# Mutating a minibinder against a Fido domain-containing protein

The target was a Fido domain-containing protein.

Target sequence: MTDVRHLQIDEILAIARTVNGTEHSVRDMGLLVSAIERPRTNVFGAELYPTLHEKAAALLHSVARNHALIDGNKRTAWLAMRVFLRFNGVSAGAVPPPVSVAGPFVEDVAQDNIEVPAIAKCLSTWFPVS

Starting binder: KKDKDKKDKDRERDYEEIFKWFLESMFILFAIILRRFVEKYKEKKKKDGDDKDDKEDVNDIIKDAFSIAIELIEEAKEFEEEEYKKKKKKKKK

Predicted complex (target, then binder):
Amino acid sequence: MTDVRHLQIDEILAIARTVNGTEHSVRDMGLLVSAIERPRTNVFGAELYPTLHEKAAALLHSVARNHALIDGNKRTAWLAMRVFLRFNGVSAGAVPPPVSVAGPFVEDVAQDNIEVPAIAKCLSTWFPVS
Amino acid sequence: KKDKDKKDKDRERDYEEIFKWFLESMFILFAIILRRFVEKYKEKKKKDGDDKDDKEDVNDIIKDAFSIAIELIEEAKEFEEEEYKKKKKKKKK
């Protein structure tokens, strides 16, 4: 099995810093760590999120919703998902959706209006495995 | 209670702050992305053996890391602009 490249804490902190424009403001470090570990979730020996797109969706969903940051949770969630896919070789050459599409999508995720399986399907359309 | 915070600070962005933000973001993002791509490259060579002696792979890794960092910065900027537009719309009822 190929090793999946998961985000490390310093990487998501760097993304949050970029989003917020200054020193990142972490409200709850435990929630942030939990969000970057969510894609690894295993239930009775089986991965809950077996595909890269399902893992990316879980990451996006957790960061957008768990309020680990004082500000910029939705924006950080989107960019963290983008970085995760790029670390794993997804989306080489794909054109991402514009922010006018991505923003409302992440807003729906943050409001729990779209579940992880549906998020993953949407991500696979925008960022297909080549 | 804050006696400062007149309108002087929200007139427009400080160009030096924007430049600083860009440089710091670029350095940080490029470094973390490059580190992970280099790690991936090293693990791939270890697993596949090393029959592929390809200097173009190293150049591609650097180019990709740089391109991704720029893309992330542009997206972060676009998100900020969309948030600003929403605030302007809400400010006047």

Every structure and binding effect described here was computed rather than measured.

## Step 1: A76Q

A76, on the binder's second helix, only grazed target T18 and L79. With A76Q, the complex was predicted to be more stable, and the mutation was kept. The glutamine lay against target L79 and hydrogen bonded to the backbone of target R75, probably bridging a gap that alanine was too short to cross. Other contacts shifted too, including the loss of a hydrogen bond from binder R35 to target Q8.

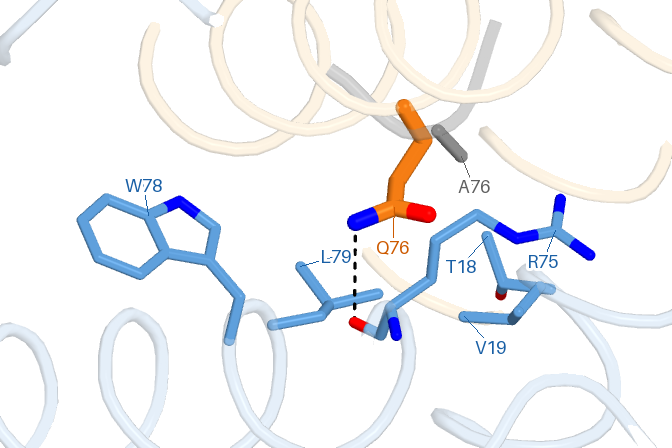
A76Q, with the old side chain in gray, the new one in orange, and target T18, V19, R75, W78 and L79 in blue. Only one of the repeated predictions is pictured each time, with dashes for its possible hydrogen bonds; the text follows the consensus of the predictions, so the two can differ.

## Step 2: Q76R

Arginine next replaced that glutamine, which touched target L79 and the R75 backbone. Relative to the best design so far, Q76R was predicted to strongly disfavor complex formation, so Q76 stayed. The arginine still met L79, but its hydrogen bond went to the backbone of target T18 instead. Losing the R75 bond and bringing a bulky positive group near that target arginine may both have hurt.

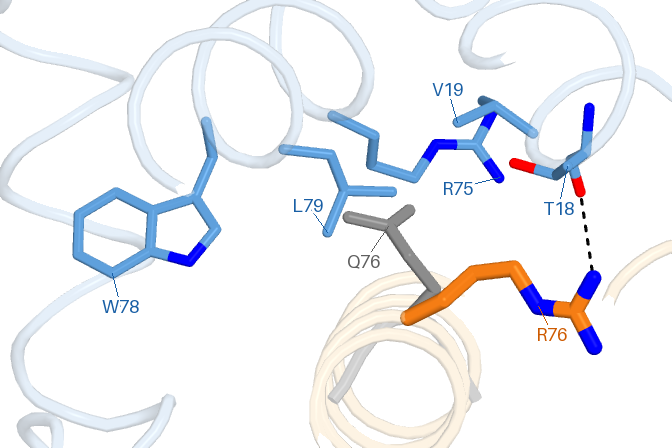
Q76R among target T18, V19, R75, W78 and L79.

## Step 3: R35H

On the binder's first helix, R35 formed salt bridges with target D10 and E11. The prediction for R35H was a large loss of binding, and it was dropped. Histidine made no lasting contact with the target. Being shorter and mostly neutral, it presumably lacked both the reach and the charge to engage this acidic patch.

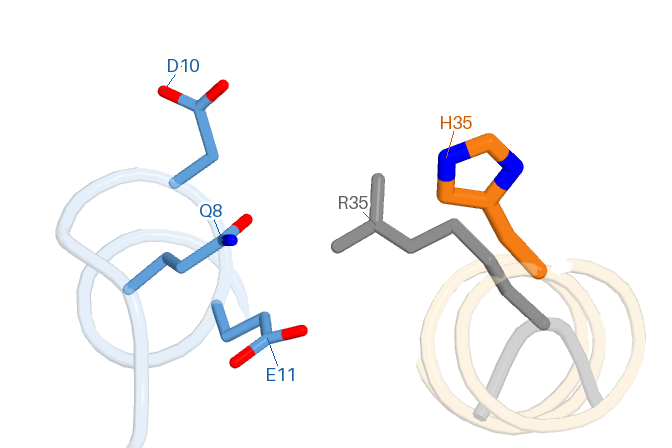
R35H with target Q8, D10 and E11.

## Step 4: R36I

Binder R36 formed a salt bridge with target E11, hydrogen bonded to the H6 backbone and leaned on F87, while sitting close to the like charge of R5. When R36I was introduced, modelled binding declined sharply, and the arginine was retained. Isoleucine touched target R5 and F87 but made none of the polar contacts. Nonpolar contact and relief from charge repulsion apparently could not make up for their loss.

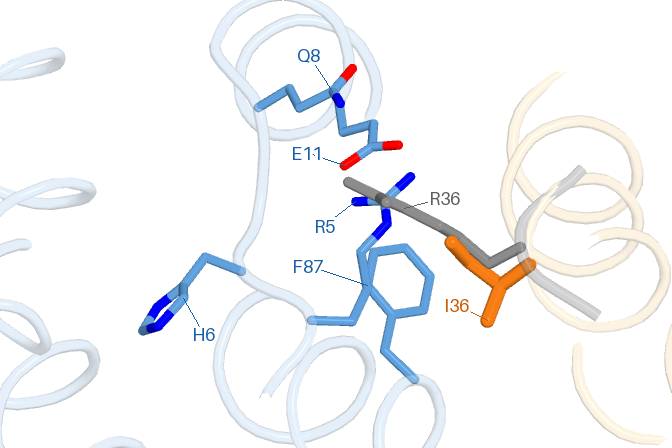
R36I with target R5, H6, Q8, E11 and F87.

## Step 5: E78L

E78, on the binder's second helix, rested against target V99. The E78L variant was predicted to bind about as well, and was not carried forward. Leucine touched the same valine and nothing more. Although it looks the more natural partner, the glutamate's methylene groups may already have supplied what little contact was available.

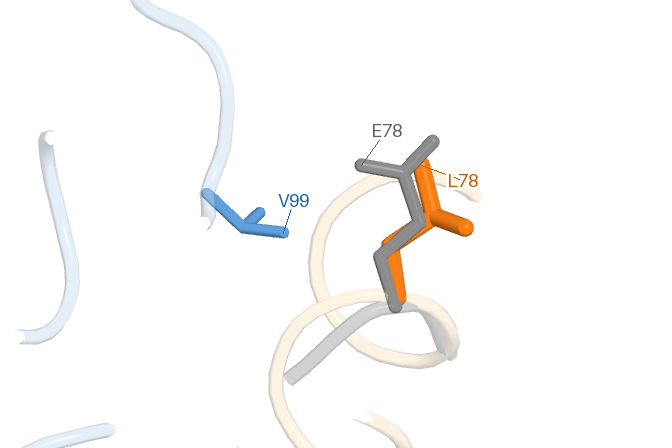
E78L beside target V99.

## Step 6: F79L

The neighboring binder residue, F79, sat among target R75, W78, V99, A102 and G103. Introducing F79L raised the predicted affinity, and this variant, which also carried A76Q, became the best design so far.

Leucine kept all those partners except G103. On the binder's first helix, S25 and R36 gained hydrogen bonds to the backbones of target T18 and F87, respectively, and R35 settled against target E11, while L29 lost touch with T18. The smaller hydrophobic side chain may have let the whole binder seat more comfortably.

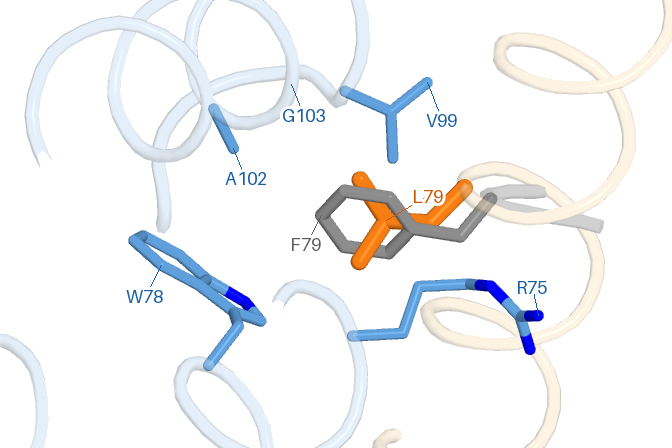
F79L among target R75, W78, V99, A102 and G103.

## Step 7: E82Y

A turn further along the second helix, binder E82 touched target V99. With E82Y, the complex was expected to be about as stable as before, so the mutation was not kept. Tyrosine extended across target V99, G103, P104 and E107, hydrogen bonding to the last. Contacts on the binder's first helix were both gained and lost, and the wider footprint at this edge brought no evident net benefit.

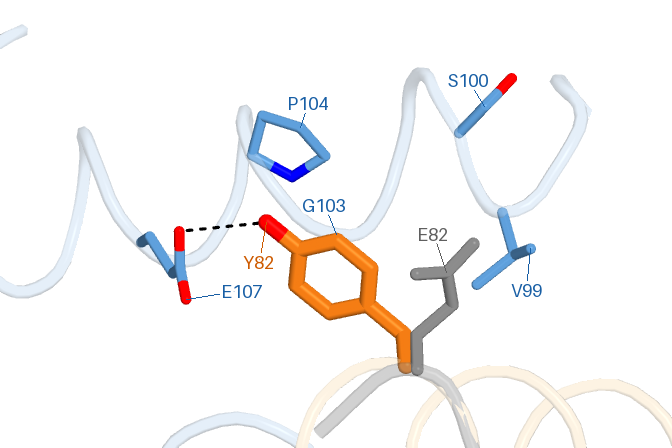
E82Y with target V99, S100, G103, P104 and E107.

## Step 8: E78L

Binder E78 still lay against target V99, but now had leucine as its neighbor at position 79. In this background, E78L was predicted to leave complex formation essentially unaffected, and it was set aside. The new side chain again reached only V99, while binder S25 lost its hydrogen bond to target T18. Extra hydrophobicity here seemed to offer little in either background.

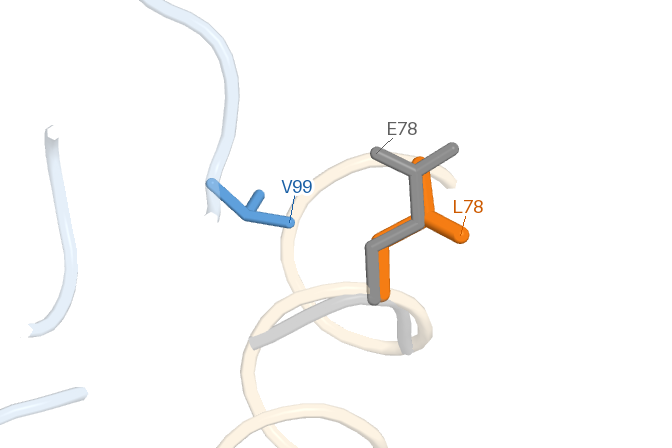
E78L next to target V99.

## Step 9: I32L

I32, on the binder's first helix, nestled against target E11, A14 and I15. The binding prediction for I32L was no real change, and isoleucine stayed. Leucine traded target A14 for F87, and binder L29 took over from S25 in touching target T18. The site seemed to accept either shape of a medium-sized aliphatic side chain.

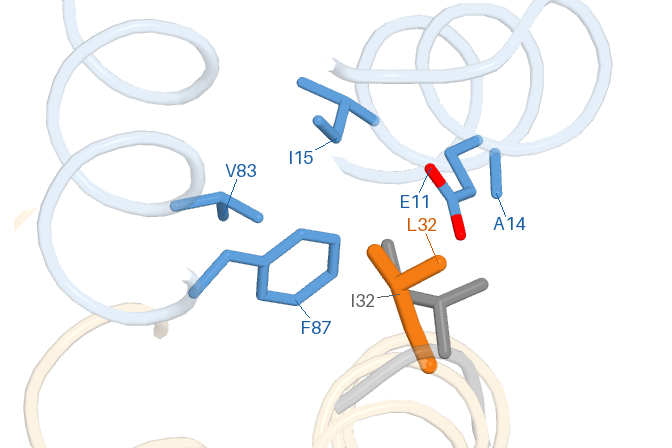
I32L among target E11, A14, I15, V83 and F87.

## Step 10: S25N

Earlier on the same helix, binder S25 touched target T18 and hydrogen bonded to its backbone. When S25N was introduced, predicted binding held steady, and the mutation was not adopted. Asparagine stayed against T18 without the hydrogen bond, and binder L29 also met that threonine. Either the serine's bond was worth little or the added contact compensated for it.

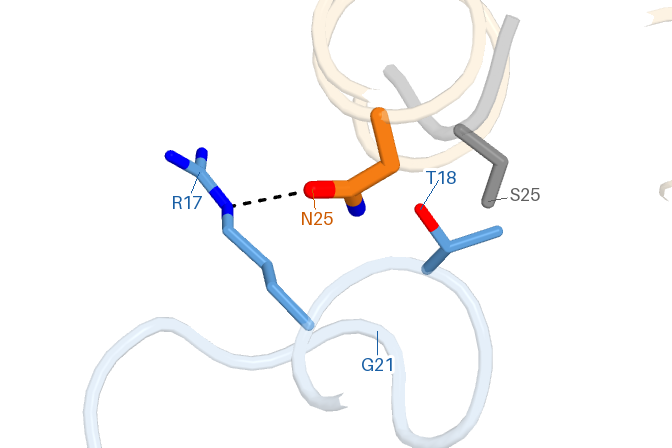
S25N with target R17, T18 and G21.

## Step 11: E80K

E80, on the binder's second helix, lay alongside target R75. For the E80K variant, computed binding was much the same, and E80 remained. Lysine also lay along R75, although binder S25 lost target T18 and binder L79 lost target A102. Tolerance of a charge reversal suggests that this contact involved mainly the side chain's aliphatic stem.

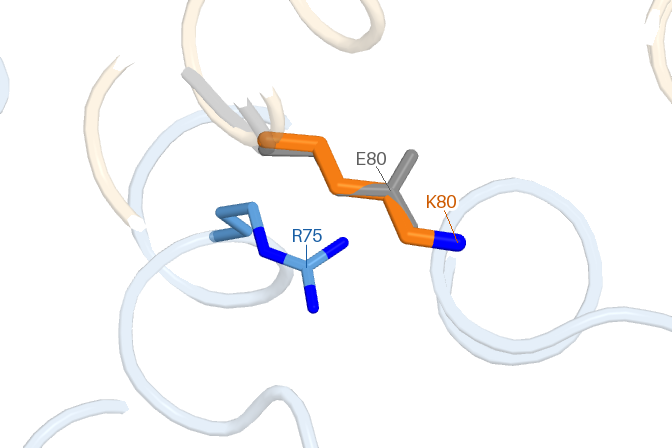
E80K beside target R75.

## Step 12: K2L

K2, in the binder's N-terminal loop, had no persistent contact with the target. Introducing K2L left the predicted affinity about where it was, and the mutation was not kept. Leucine found no partner either, as one would expect so far from the interface.

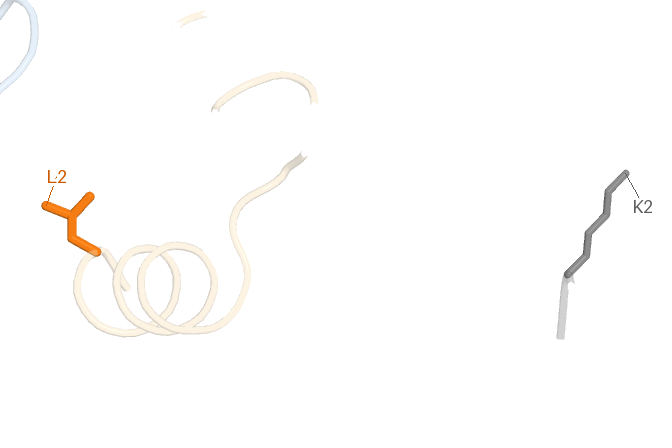
K2L, with the old binder superimposed on the new pose and no target residue near enough to draw.

## Step 13: L72P

L72, within the binder's second helix, pressed against target L79 and R82. With L72P, the complex was predicted to be far less stable, and it was discarded. The variant could not be placed reliably on the target, so there were no new contacts to interpret. Proline lacks the backbone amide hydrogen that a helix needs, and may have distorted this stretch of the binding surface.

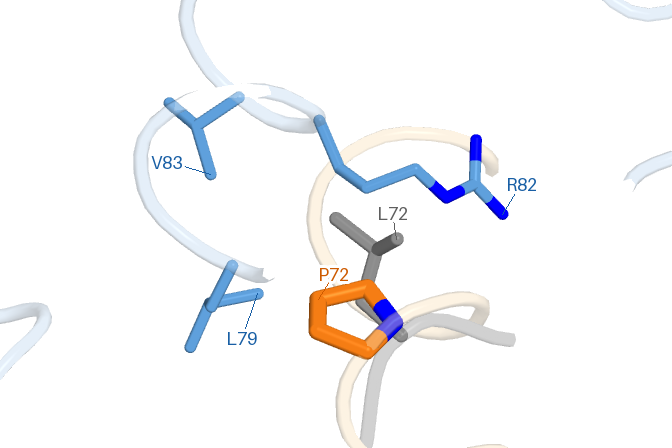
L72P superimposed on the earlier design's pose, with target L79, R82 and V83.

## Step 14: K20T

K20 sat on the binder's first helix without consistently touching the target. Relative to the best design so far, K20T seemed in the model to leave complex formation unaffected, and it was not taken forward. Threonine likewise stayed clear. Binder S25 lost its contacts with target T18, again suggesting that they were dispensable.

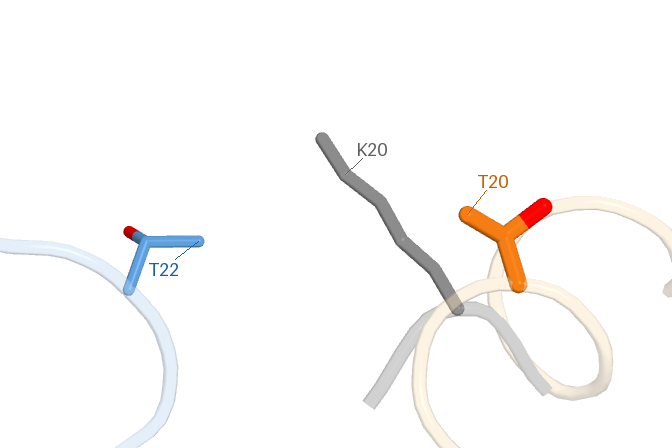
K20T with target T22.

## Step 15: K93Q

K93, the last residue of the binder's C-terminal loop, had no regular partner on the target. The prediction for K93Q was essentially no change in binding, so lysine stayed. Glutamine was equally unengaged, and the charge on this distant side chain probably mattered little.

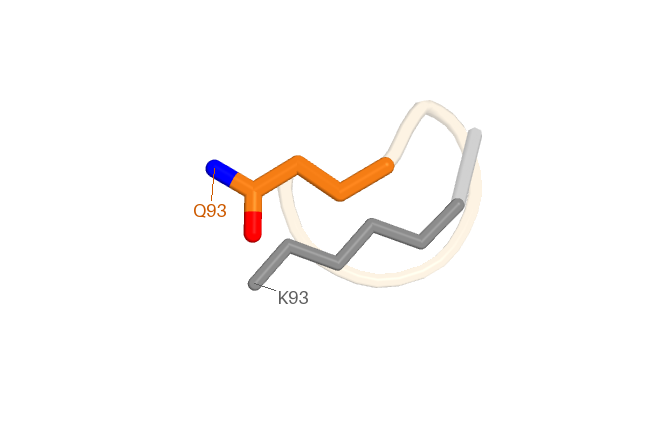
K93Q, with no target residue close enough to show.

## Step 16: K40T

K40, on the binder's first helix, just brushed target G89. When K40T was introduced, modelled binding stayed level, and the mutation was not retained. Threonine hydrogen bonded to target R5, binder E43 formed a salt bridge with the same arginine, and binder R36 regained its links to target H6 and E11. Binder S25 and R35 each gave up some contact, but the contacts alone do not explain why the richer polar network brought no gain.

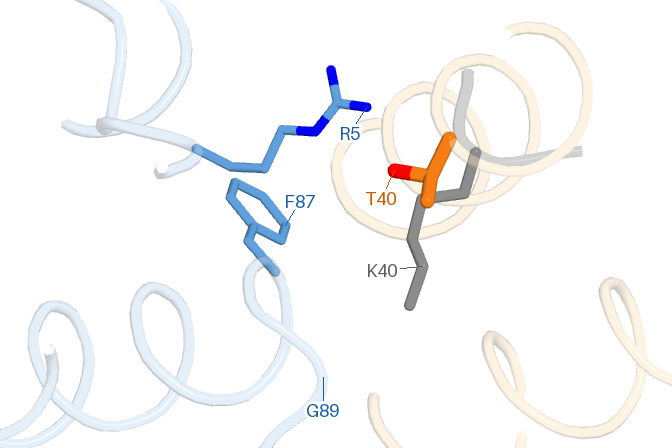
K40T with target R5, F87 and G89.

## Step 17: L72W

Binder L72, seated against target L79 and R82, was this time changed to tryptophan. The L72W variant was predicted to bind much worse, and leucine was kept. No trustworthy bound arrangement emerged. Tryptophan is compatible with a helix, so the likelier trouble was a ring system too large for the space between binder and target.

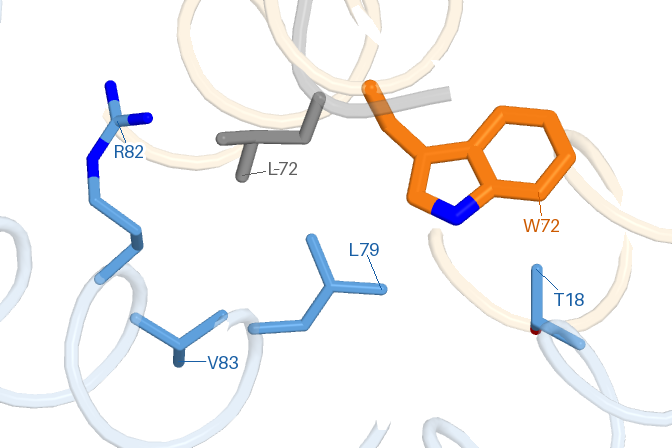
L72W with target T18, L79, R82 and V83.

## Step 18: I68Y

A turn earlier on the second helix, binder I68 leaned on target R86. Introducing I68Y kept the predicted affinity about the same, and it was not adopted. Tyrosine held on to R86 and hydrogen bonded to the backbone of target R82, while binder F37 also reached R86. These gains may have been offset by the loss of binder E71's salt bridge to R86 and S25's hydrogen bond to target T18.

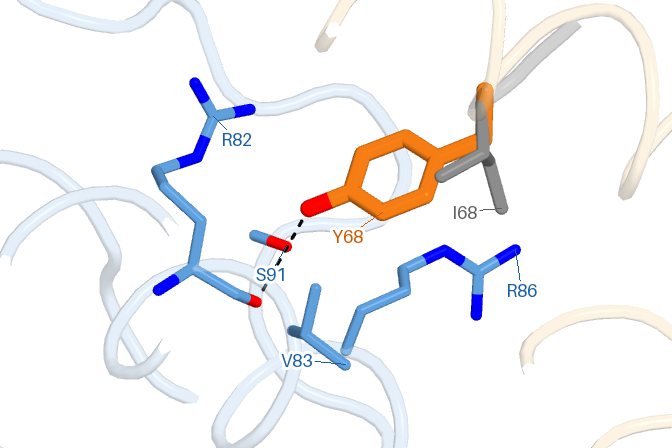
I68Y with target R82, V83, R86 and S91.

## The final design: A76Q+F79L

The best design overall carried A76Q+F79L. It was predicted to bind far better than the starting binder, and its interface was modelled with confidence.

Final binder: KKDKDKKDKDRERDYEEIFKWFLESMFILFAIILRRFVEKYKEKKKKDGDDKDDKEDVNDIIKDAFSIAIELIEEQKELEEEEYKKKKKKKKK

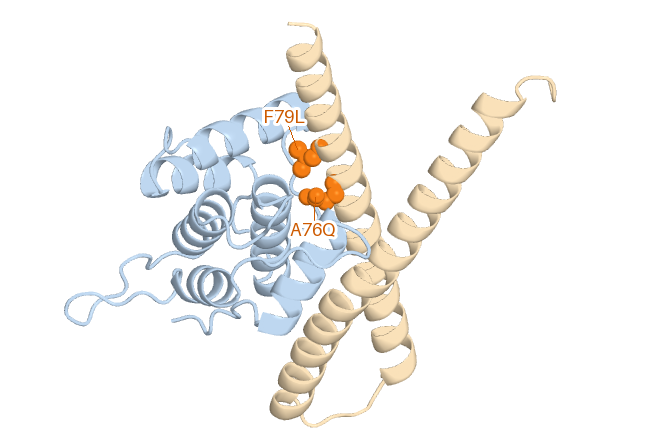
The final complex, with the target in pale blue, the binder in pale orange and the side chains changed by A76Q+F79L as orange spheres.

## What this target wants from a binder

The predictions favor arginines at binder positions 35 and 36 on the first helix. R35 pairs with the target's acidic D10 and E11, while R36 lies against target F87 and makes polar contacts that vary between models. Nearby, binder position 32 accepts either isoleucine or leucine against target E11 and I15.

On the second helix, they favor side chains of moderate size: leucine at 72 against target L79 and R82, glutamine at 76 to reach the backbone of target R75, and leucine over phenylalanine at 79 among target R75, W78, V99 and A102. Binder E71, E75 and E83 complement the target's R82, R86 and R75, though their contributions were never tested.

The predictions argue against histidine at binder position 35, isoleucine at 36, arginine at 76, and proline or tryptophan at 72. They were indifferent to the mutations tried at the termini and around the rim, even those that added contacts, so they favor a good fit at the central positions over a larger footprint.